# Designing a nanobody against a DUF4258 domain-containing protein

The target is a bacterial DUF4258 domain-containing protein, or possibly one domain of it.

Target sequence: MDYRLTRHAIEGLGERSIPLQLVEMVLADPEQQFEEDGLMVYQSRFEGTQGKTYLLRVFVNTAVSPARVVTVYRTSKLNKYWR

Starting nanobody, numbered sequentially along the chain: DVQLVESGGGLVQPGGSLRLSCAYSGSTRNIKVIDWYRQAPGKERELVAGIKFRGGGEADSTNYADSVKGRFTISRDSAKNTVYLQMNSLKPEDTAVYYCNAAARARRLPYVYWGQGTQVTVSS

Here is the predicted structure of the unmutated complex.
């Protein structure tokens, strides 16, 4: 998918040390995708170096081209957000 | 498991050059991208340069942040499992800890790997 990140999304990646290539991998092949509050959510689990599992959630405005990644965050609360 | 080790940092005068190395080892077959990030004191970690590995004898694909275009060059030596960041025309604004990063798509889940970082200081 062709996309661009908003300034807010870029700042969020830096603050949380989320690498852009993880975002790319999730957007290319998400485990789950669905609509939430007018945005598409692309999400996948991933593991850090010590084997802890997180969920990366990527919020995308797909009504524009290229699509706009508006928010990215990770969470250990998989049960809360897993669909 | 993958391990990433950065080296080559140091103190250099403005206008000088350094070459950083990122040695990657372990289960490296699925690594297709290595990125360099940097983090200055009190700032967020930011992408500096990336290299995508191409198969079949194709040249690797590279990308750069606007702030380093024309001054930094990313490259790799696949025989040594090492990615390099050649940094020329260094400025005080380039002072930061430099990290290499990989994400590998394993059969089940992606893994994210960071190195420990190498300090670059550009000062008179």

All structures here are computed, and the effect of each substitution is inferred from how a prediction model scores the interface, with nothing measured.

## Along CDR3

Q: What does A102Y do in the nanobody's CDR3 loop?

A: The variant is inferior by the score to its parent, the starting design. Ala102 only grazes the target's Gln21, and with tyrosine there the model finds no reliable binding arrangement. The large ring may not fit.

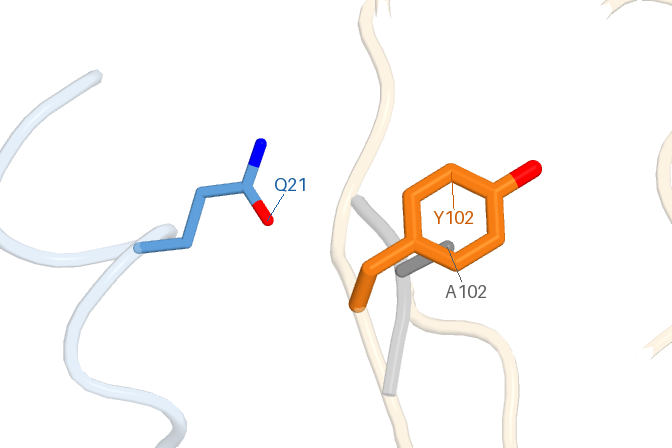
A102Y is shown near target Gln21, with the old side chain in gray, the new one in orange and the target's residues in blue. The close-ups each come from a single predicted structure, whose polar contacts are dashed; the description keeps to bonds found in a majority of the models.

Q: How does V112D fare, further along the loop?

A: It is predicted to be deleterious. Val112 rests against the target's Pro19, Leu22 and Phe46, and its backbone hydrogen-bonds to that of target Glu47. The aspartate variant cannot be placed with confidence, plausibly because burying a charge against these nonpolar residues is costly.

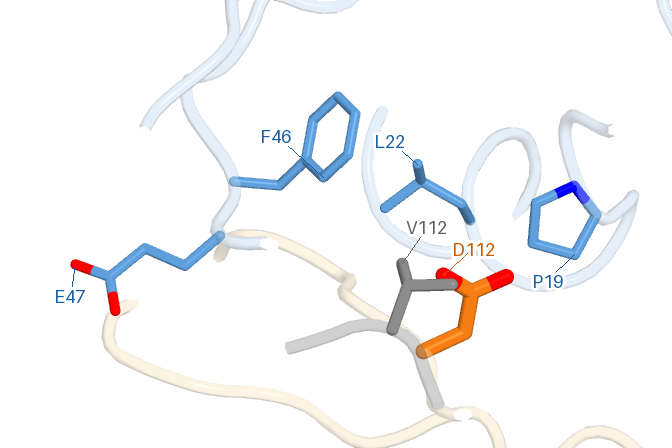
V112D is overlaid on the parent's pose, beside target Pro19, Leu22, Phe46 and Glu47.

Q: What about the next position, with Y113P?

A: The modelled interface deteriorates. Tyr113 makes only glancing contact with the target's Thr49, yet proline leaves the docking uncertain. Proline restricts the backbone and lacks an amide hydrogen, so it may distort the stretch that positions the binder's Val112.

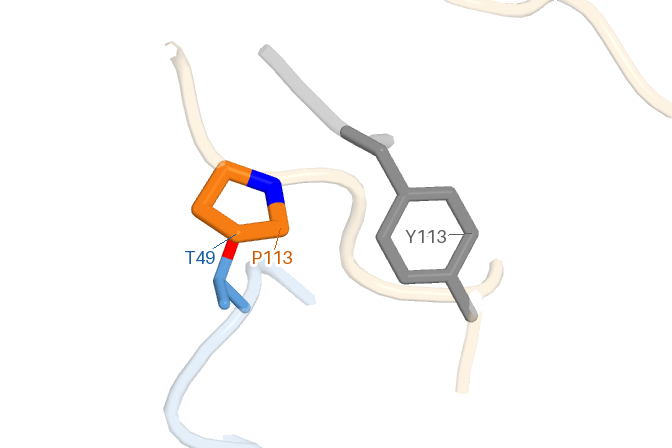
Y113P is overlaid on the parent's pose, near target Thr49.

Q: What happens when P110L replaces a proline in the loop?

A: The variant is far superior by the score and becomes the parent. Like the proline, Leu110 lies against the target's Leu22, Met25 and Phe46 and keeps a backbone hydrogen bond with Glu47. Leucine may fill this hydrophobic patch more fully while letting the loop relax.

Nearby, the binder's Arg108 gains a salt bridge to target Asp29 and a hydrogen bond to the backbone of Pro30, and its Val112 gains a backbone bond with target Thr49. The binder's Asn101 and Ala103 lose their hydrogen bonds to target Gln21, and Ala103 also loses its packing there.

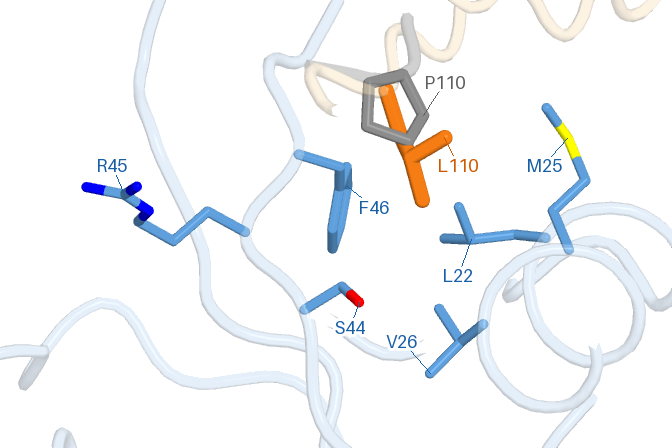
P110L is shown among target Leu22, Met25, Val26, Ser44, Arg45 and Phe46.

Q: How does L110Q, a polar side chain of similar size, compare?

A: It is predicted to be highly damaging. Gln110 keeps leucine's neighbors and backbone bond, and the binder's Arg105 even adds contact with target Asp29. The likely problem is chemical: an amide gives up water to enter this patch and finds little to hydrogen-bond with.

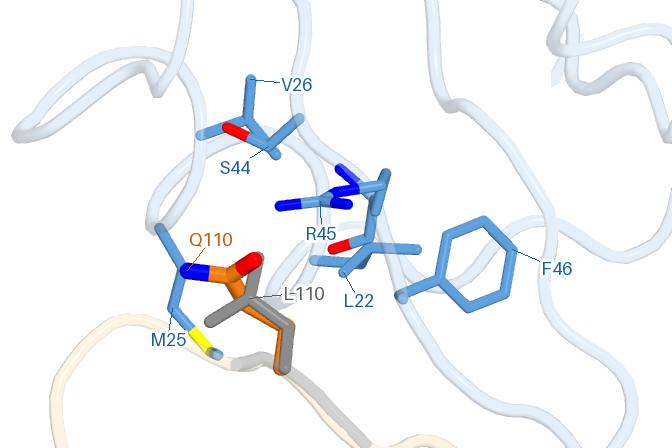
L110Q is shown with target Leu22, Met25, Val26, Ser44, Arg45 and Phe46.

## Around the target's Gln21 and Glu47

Q: What is the effect of V33T in CDR1?

A: The modelled interface improves, and this variant is the new parent. Thr33 sits against the target's Gln21 as valine does, and the binder's Ala103 regains contact with that glutamine. Threonine keeps valine's shape but swaps a methyl for a hydroxyl, which may suit a polar neighbor, although no new hydrogen bond appears.

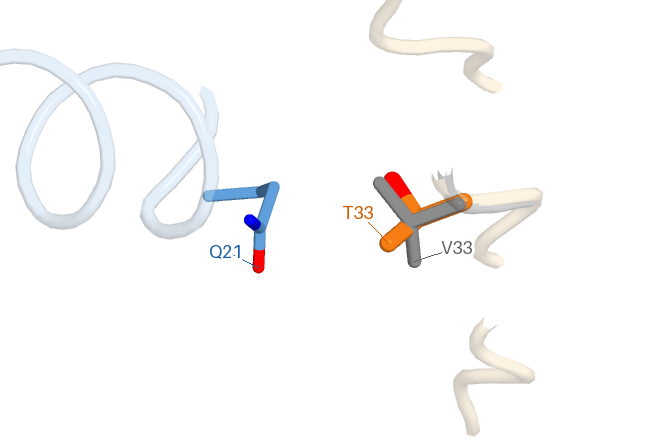
V33T is shown beside target Gln21.

Q: Back in CDR3, what follows from Y111S?

A: The substitution is predicted to be neutral, and the parent keeps its tyrosine. Tyr111 leans on the target's Glu47, whereas serine scarcely reaches it. The ring therefore seems to contribute little.

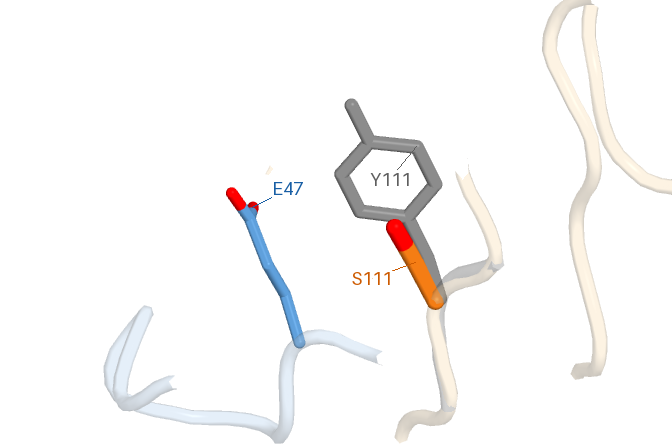
Y111S is shown beside target Glu47.

Q: How does V112D behave in the present parent?

A: The variant is far inferior by the score. Val112 covers the target's Pro19, Leu22 and Phe46, with backbone bonds to Glu47 and Thr49. With aspartate, the nanobody docks differently and Asp112 forms a salt bridge with target Arg4. That new ion pair does not appear to make up for the original fit.

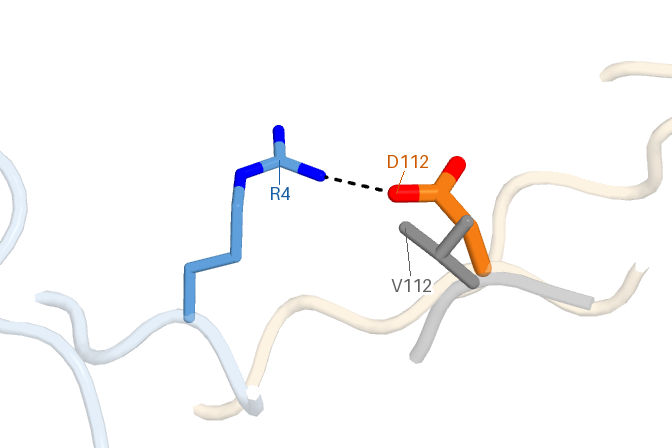
V112D is shown near target Arg4, with the parent overlaid on the variant's pose.

Q: What happens when N101G removes a side chain from CDR3?

A: The modelled interface deteriorates sharply. Asn101 touches the target's Pro19, while glycine makes no lasting contact, and the binder's Arg105 also comes away from target Met25. Glycine probably leaves a gap and loosens the loop.

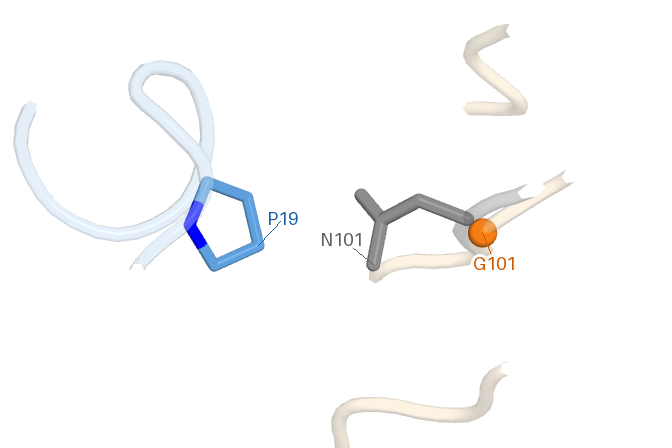
N101G is shown near target Pro19.

Q: What does L110I, an exchange of isomers, do?

A: It is predicted to be tolerated, with no clear gain, so leucine stays. Ile110 meets the same target residues, Leu22, Met25 and Phe46, and retains the backbone bond to Glu47. Set beside the glutamine result, this suggests that nonpolar bulk matters more here than exact branching.

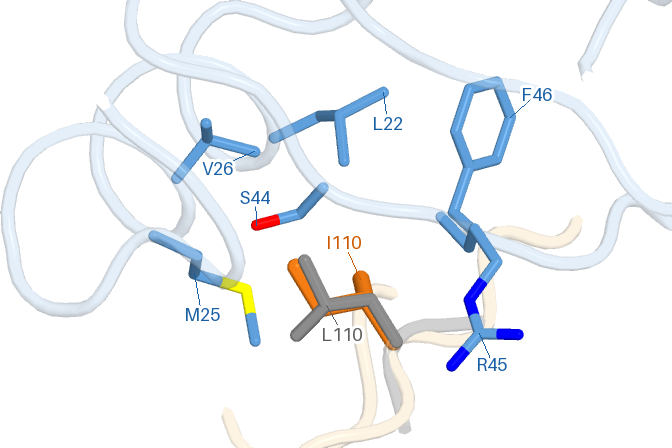
L110I is shown among target Leu22, Met25, Val26, Ser44, Arg45 and Phe46.

Q: How does D35H in CDR1 turn out?

A: It is predicted to be strongly deleterious. Asp35 hardly reaches the target's Gln21, whereas histidine both touches it and hydrogen-bonds to it, and the binder's Asn101 bonds to it as well. These gains do not explain the result, but they show that extra hydrogen bonds need not mean a better design.

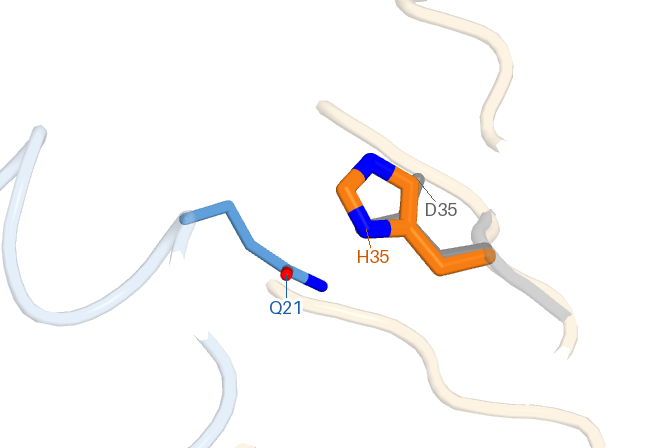
D35H is shown beside target Gln21.

## The target surface from Pro19 to Met25

Q: What comes of placing an aromatic ring in CDR3 with N101Y?

A: By the score, the variant is much inferior. Tyr101 still touches the target's Pro19, but the binder's Val112 loses that proline and its Ala103 loses target Gln21. New contacts, from binder Lys32 to target Met25 and binder Leu109 to target Arg45, do not compensate. The ring may crowd its neighbors, and with glycine also faring poorly, this position seems to need an intermediate size.

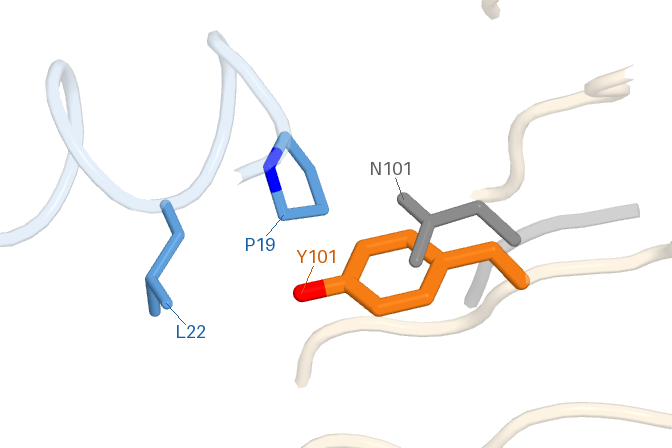
N101Y is shown with target Pro19 and Leu22.

Q: And if L110E introduces a negative charge?

A: The substitution is predicted to be severely damaging. Leucine's fit against the target's Leu22, Met25 and Phe46 gives way to a complex the model cannot settle on. As with glutamine, a polar group seems ill suited to this patch, and a carboxylate is harder still to bury.

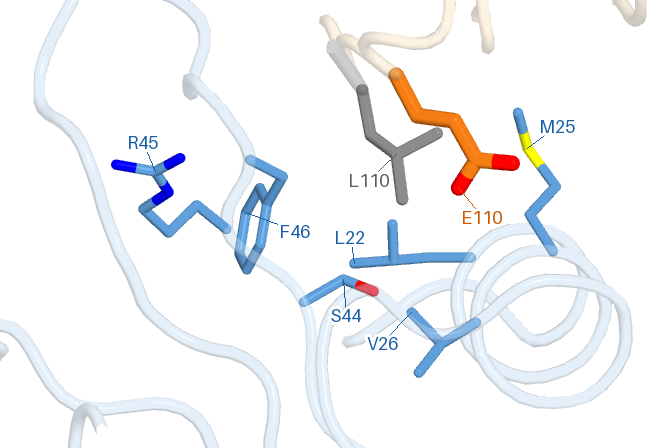
L110E is overlaid on the parent's pose, among target Leu22, Met25, Val26, Ser44, Arg45 and Phe46.

Q: What does T33L do in CDR1?

A: The modelled interface deteriorates markedly. Leu33 contacts the target's Gln21 as threonine does, but the binder's Ala103 loses its contact there. A longer, wholly nonpolar side chain may crowd the glutamine.

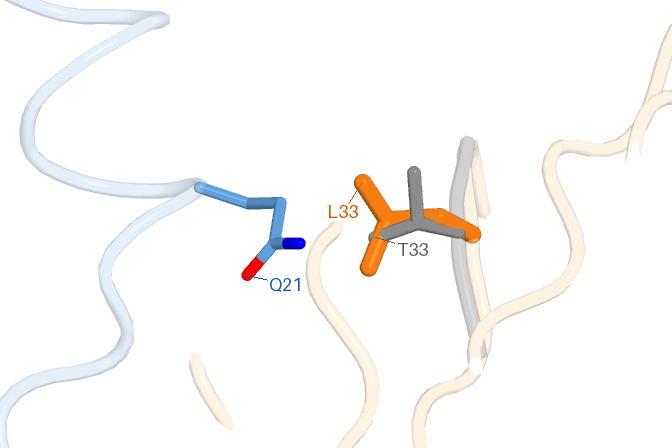
T33L is shown beside target Gln21.

Q: How does T33I, which keeps threonine's branching, compare?

A: This variant is also far inferior by the score. Ile33 stays against the target's Gln21, which gains hydrogen bonds from the binder's Asp35 and Tyr37, so lost contacts do not account for the drop. Taken together, valine, threonine, leucine and isoleucine suggest that position 33 prefers a small side chain, with some benefit from a hydroxyl.

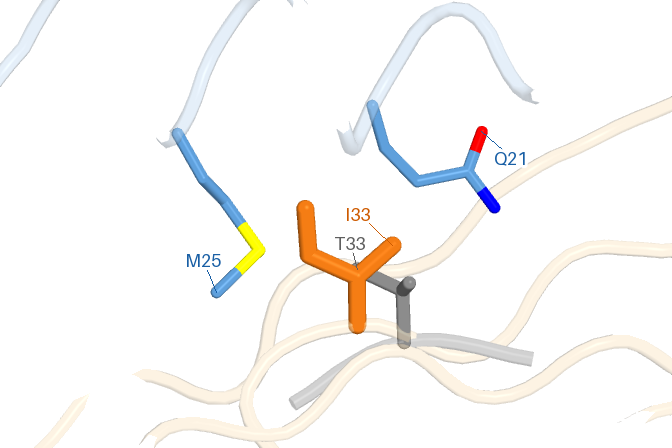
T33I is shown with target Gln21 and Met25.

Q: What is the result of V112W, a larger hydrophobic residue?

A: It is predicted to be highly deleterious. Valine nestles against the target's Pro19, Leu22 and Phe46, but the tryptophan variant has no dependable placement. The indole is probably too large to fit while the backbone stays paired with target Glu47 and Thr49.

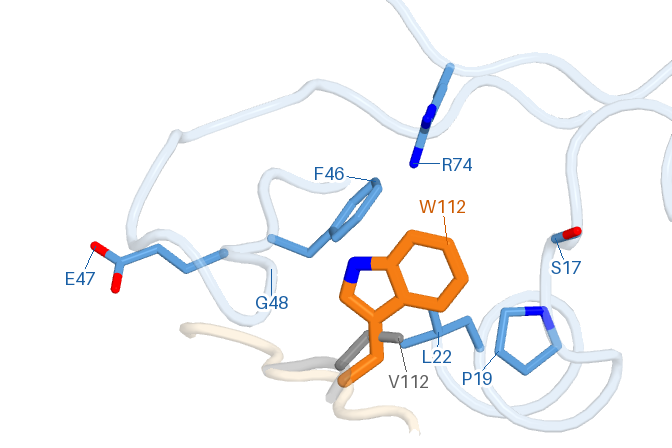
V112W is shown with target Ser17, Pro19, Leu22, Phe46, Glu47, Gly48 and Arg74.

Q: What happens when A103V adds two methyl groups in CDR3?

A: The substitution is predicted to be advantageous and is carried into the parent. Ala103 touches only the target's Gln21, while valine reaches Pro19 too. The binder's Arg105 loses a hydrogen bond to the backbone of target Met25, but the added nonpolar contact appears to outweigh it.

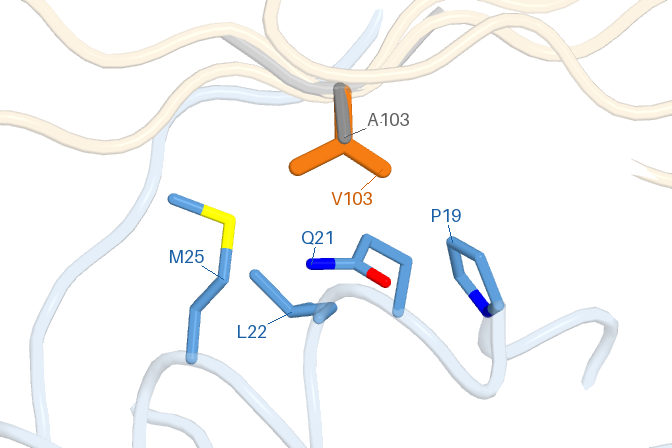
A103V is shown with target Pro19, Gln21, Leu22 and Met25.

## CDR3 at Asp29 and Phe46 of the target

Q: What does removing a positive charge with R108N do?

A: It is predicted to be neutral, and the parent retains arginine. Arg108 forms a salt bridge with the target's Asp29 and a hydrogen bond to the backbone of Pro30, while asparagine holds no stable contact. The binder's framework Arg45 also loses touch with target Ser17. The salt bridge may be worth little because water competes for both charges.

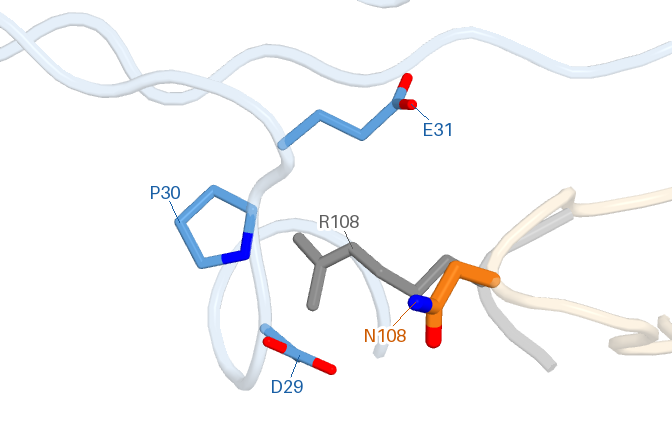
R108N is shown near target Asp29, Pro30 and Glu31.

Q: What is the effect of V112G, which leaves only the backbone?

A: The variant is inferior by the score. Gly112 keeps the backbone bonds to the target's Glu47 and Thr49 but loses valine's contacts with Pro19, Leu22 and Phe46. The binder's Val103 now reaches target Leu22, and its Tyr113 meets target Gly48 and Thr49, without offsetting the loss. Alongside aspartate and tryptophan, this points to a need for a compact nonpolar side chain.

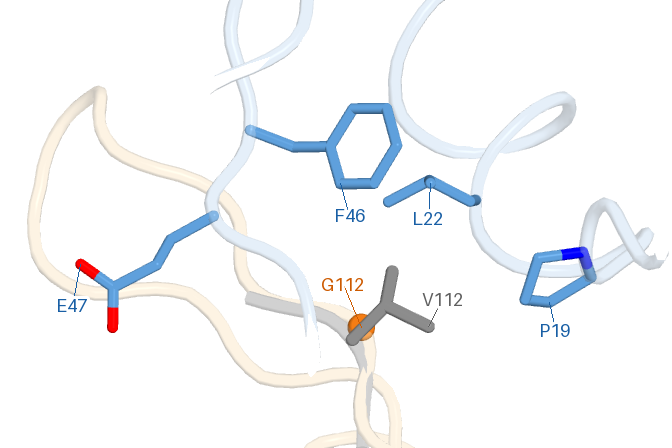
V112G is shown with target Pro19, Leu22, Phe46 and Glu47.

## The whole interface

The best design carries V33T+A103V+P110L. It is far superior to the starting nanobody by the score, and its interface is predicted with confidence.

Final sequence: DVQLVESGGGLVQPGGSLRLSCAYSGSTRNIKTIDWYRQAPGKERELVAGIKFRGGGEADSTNYADSVKGRFTISRDSAKNTVYLQMNSLKPEDTAVYYCNAVARARRLLYVYWGQGTQVTVSS

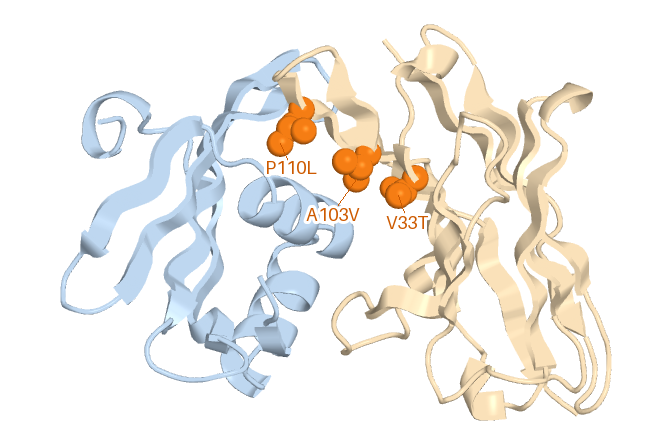
The final complex is shown with the target in pale blue, the binder in pale orange and the side chains that differ from the start as orange spheres.

The predictions favor a binder whose CDR3 covers the target's Pro19, Leu22, Met25 and Phe46 while pairing its backbone with target Glu47 and Thr49. On the binder, this calls for leucine or isoleucine at 110, valine at 112 and 103, and the mid-sized asparagine at 101. Facing target Gln21, the small, polar threonine is favored at 33, and aspartate over histidine at 35.

The side chains of binder Arg108 and Tyr111 appear dispensable individually. Framework residues Tyr37, Glu44, Arg45 and Trp114 and CDR2's Lys52 also contact the target, but their preferences are untested.

The predictions disfavor polar or acidic side chains at 110, aspartate at 112, large rings at 101, 102 or 112, and leucine or isoleucine at 33. They also disfavor glycine at 101 or 112 and proline at 113. Overall, they favor closely fitting nonpolar side chains over additional hydrogen bonds or salt bridges.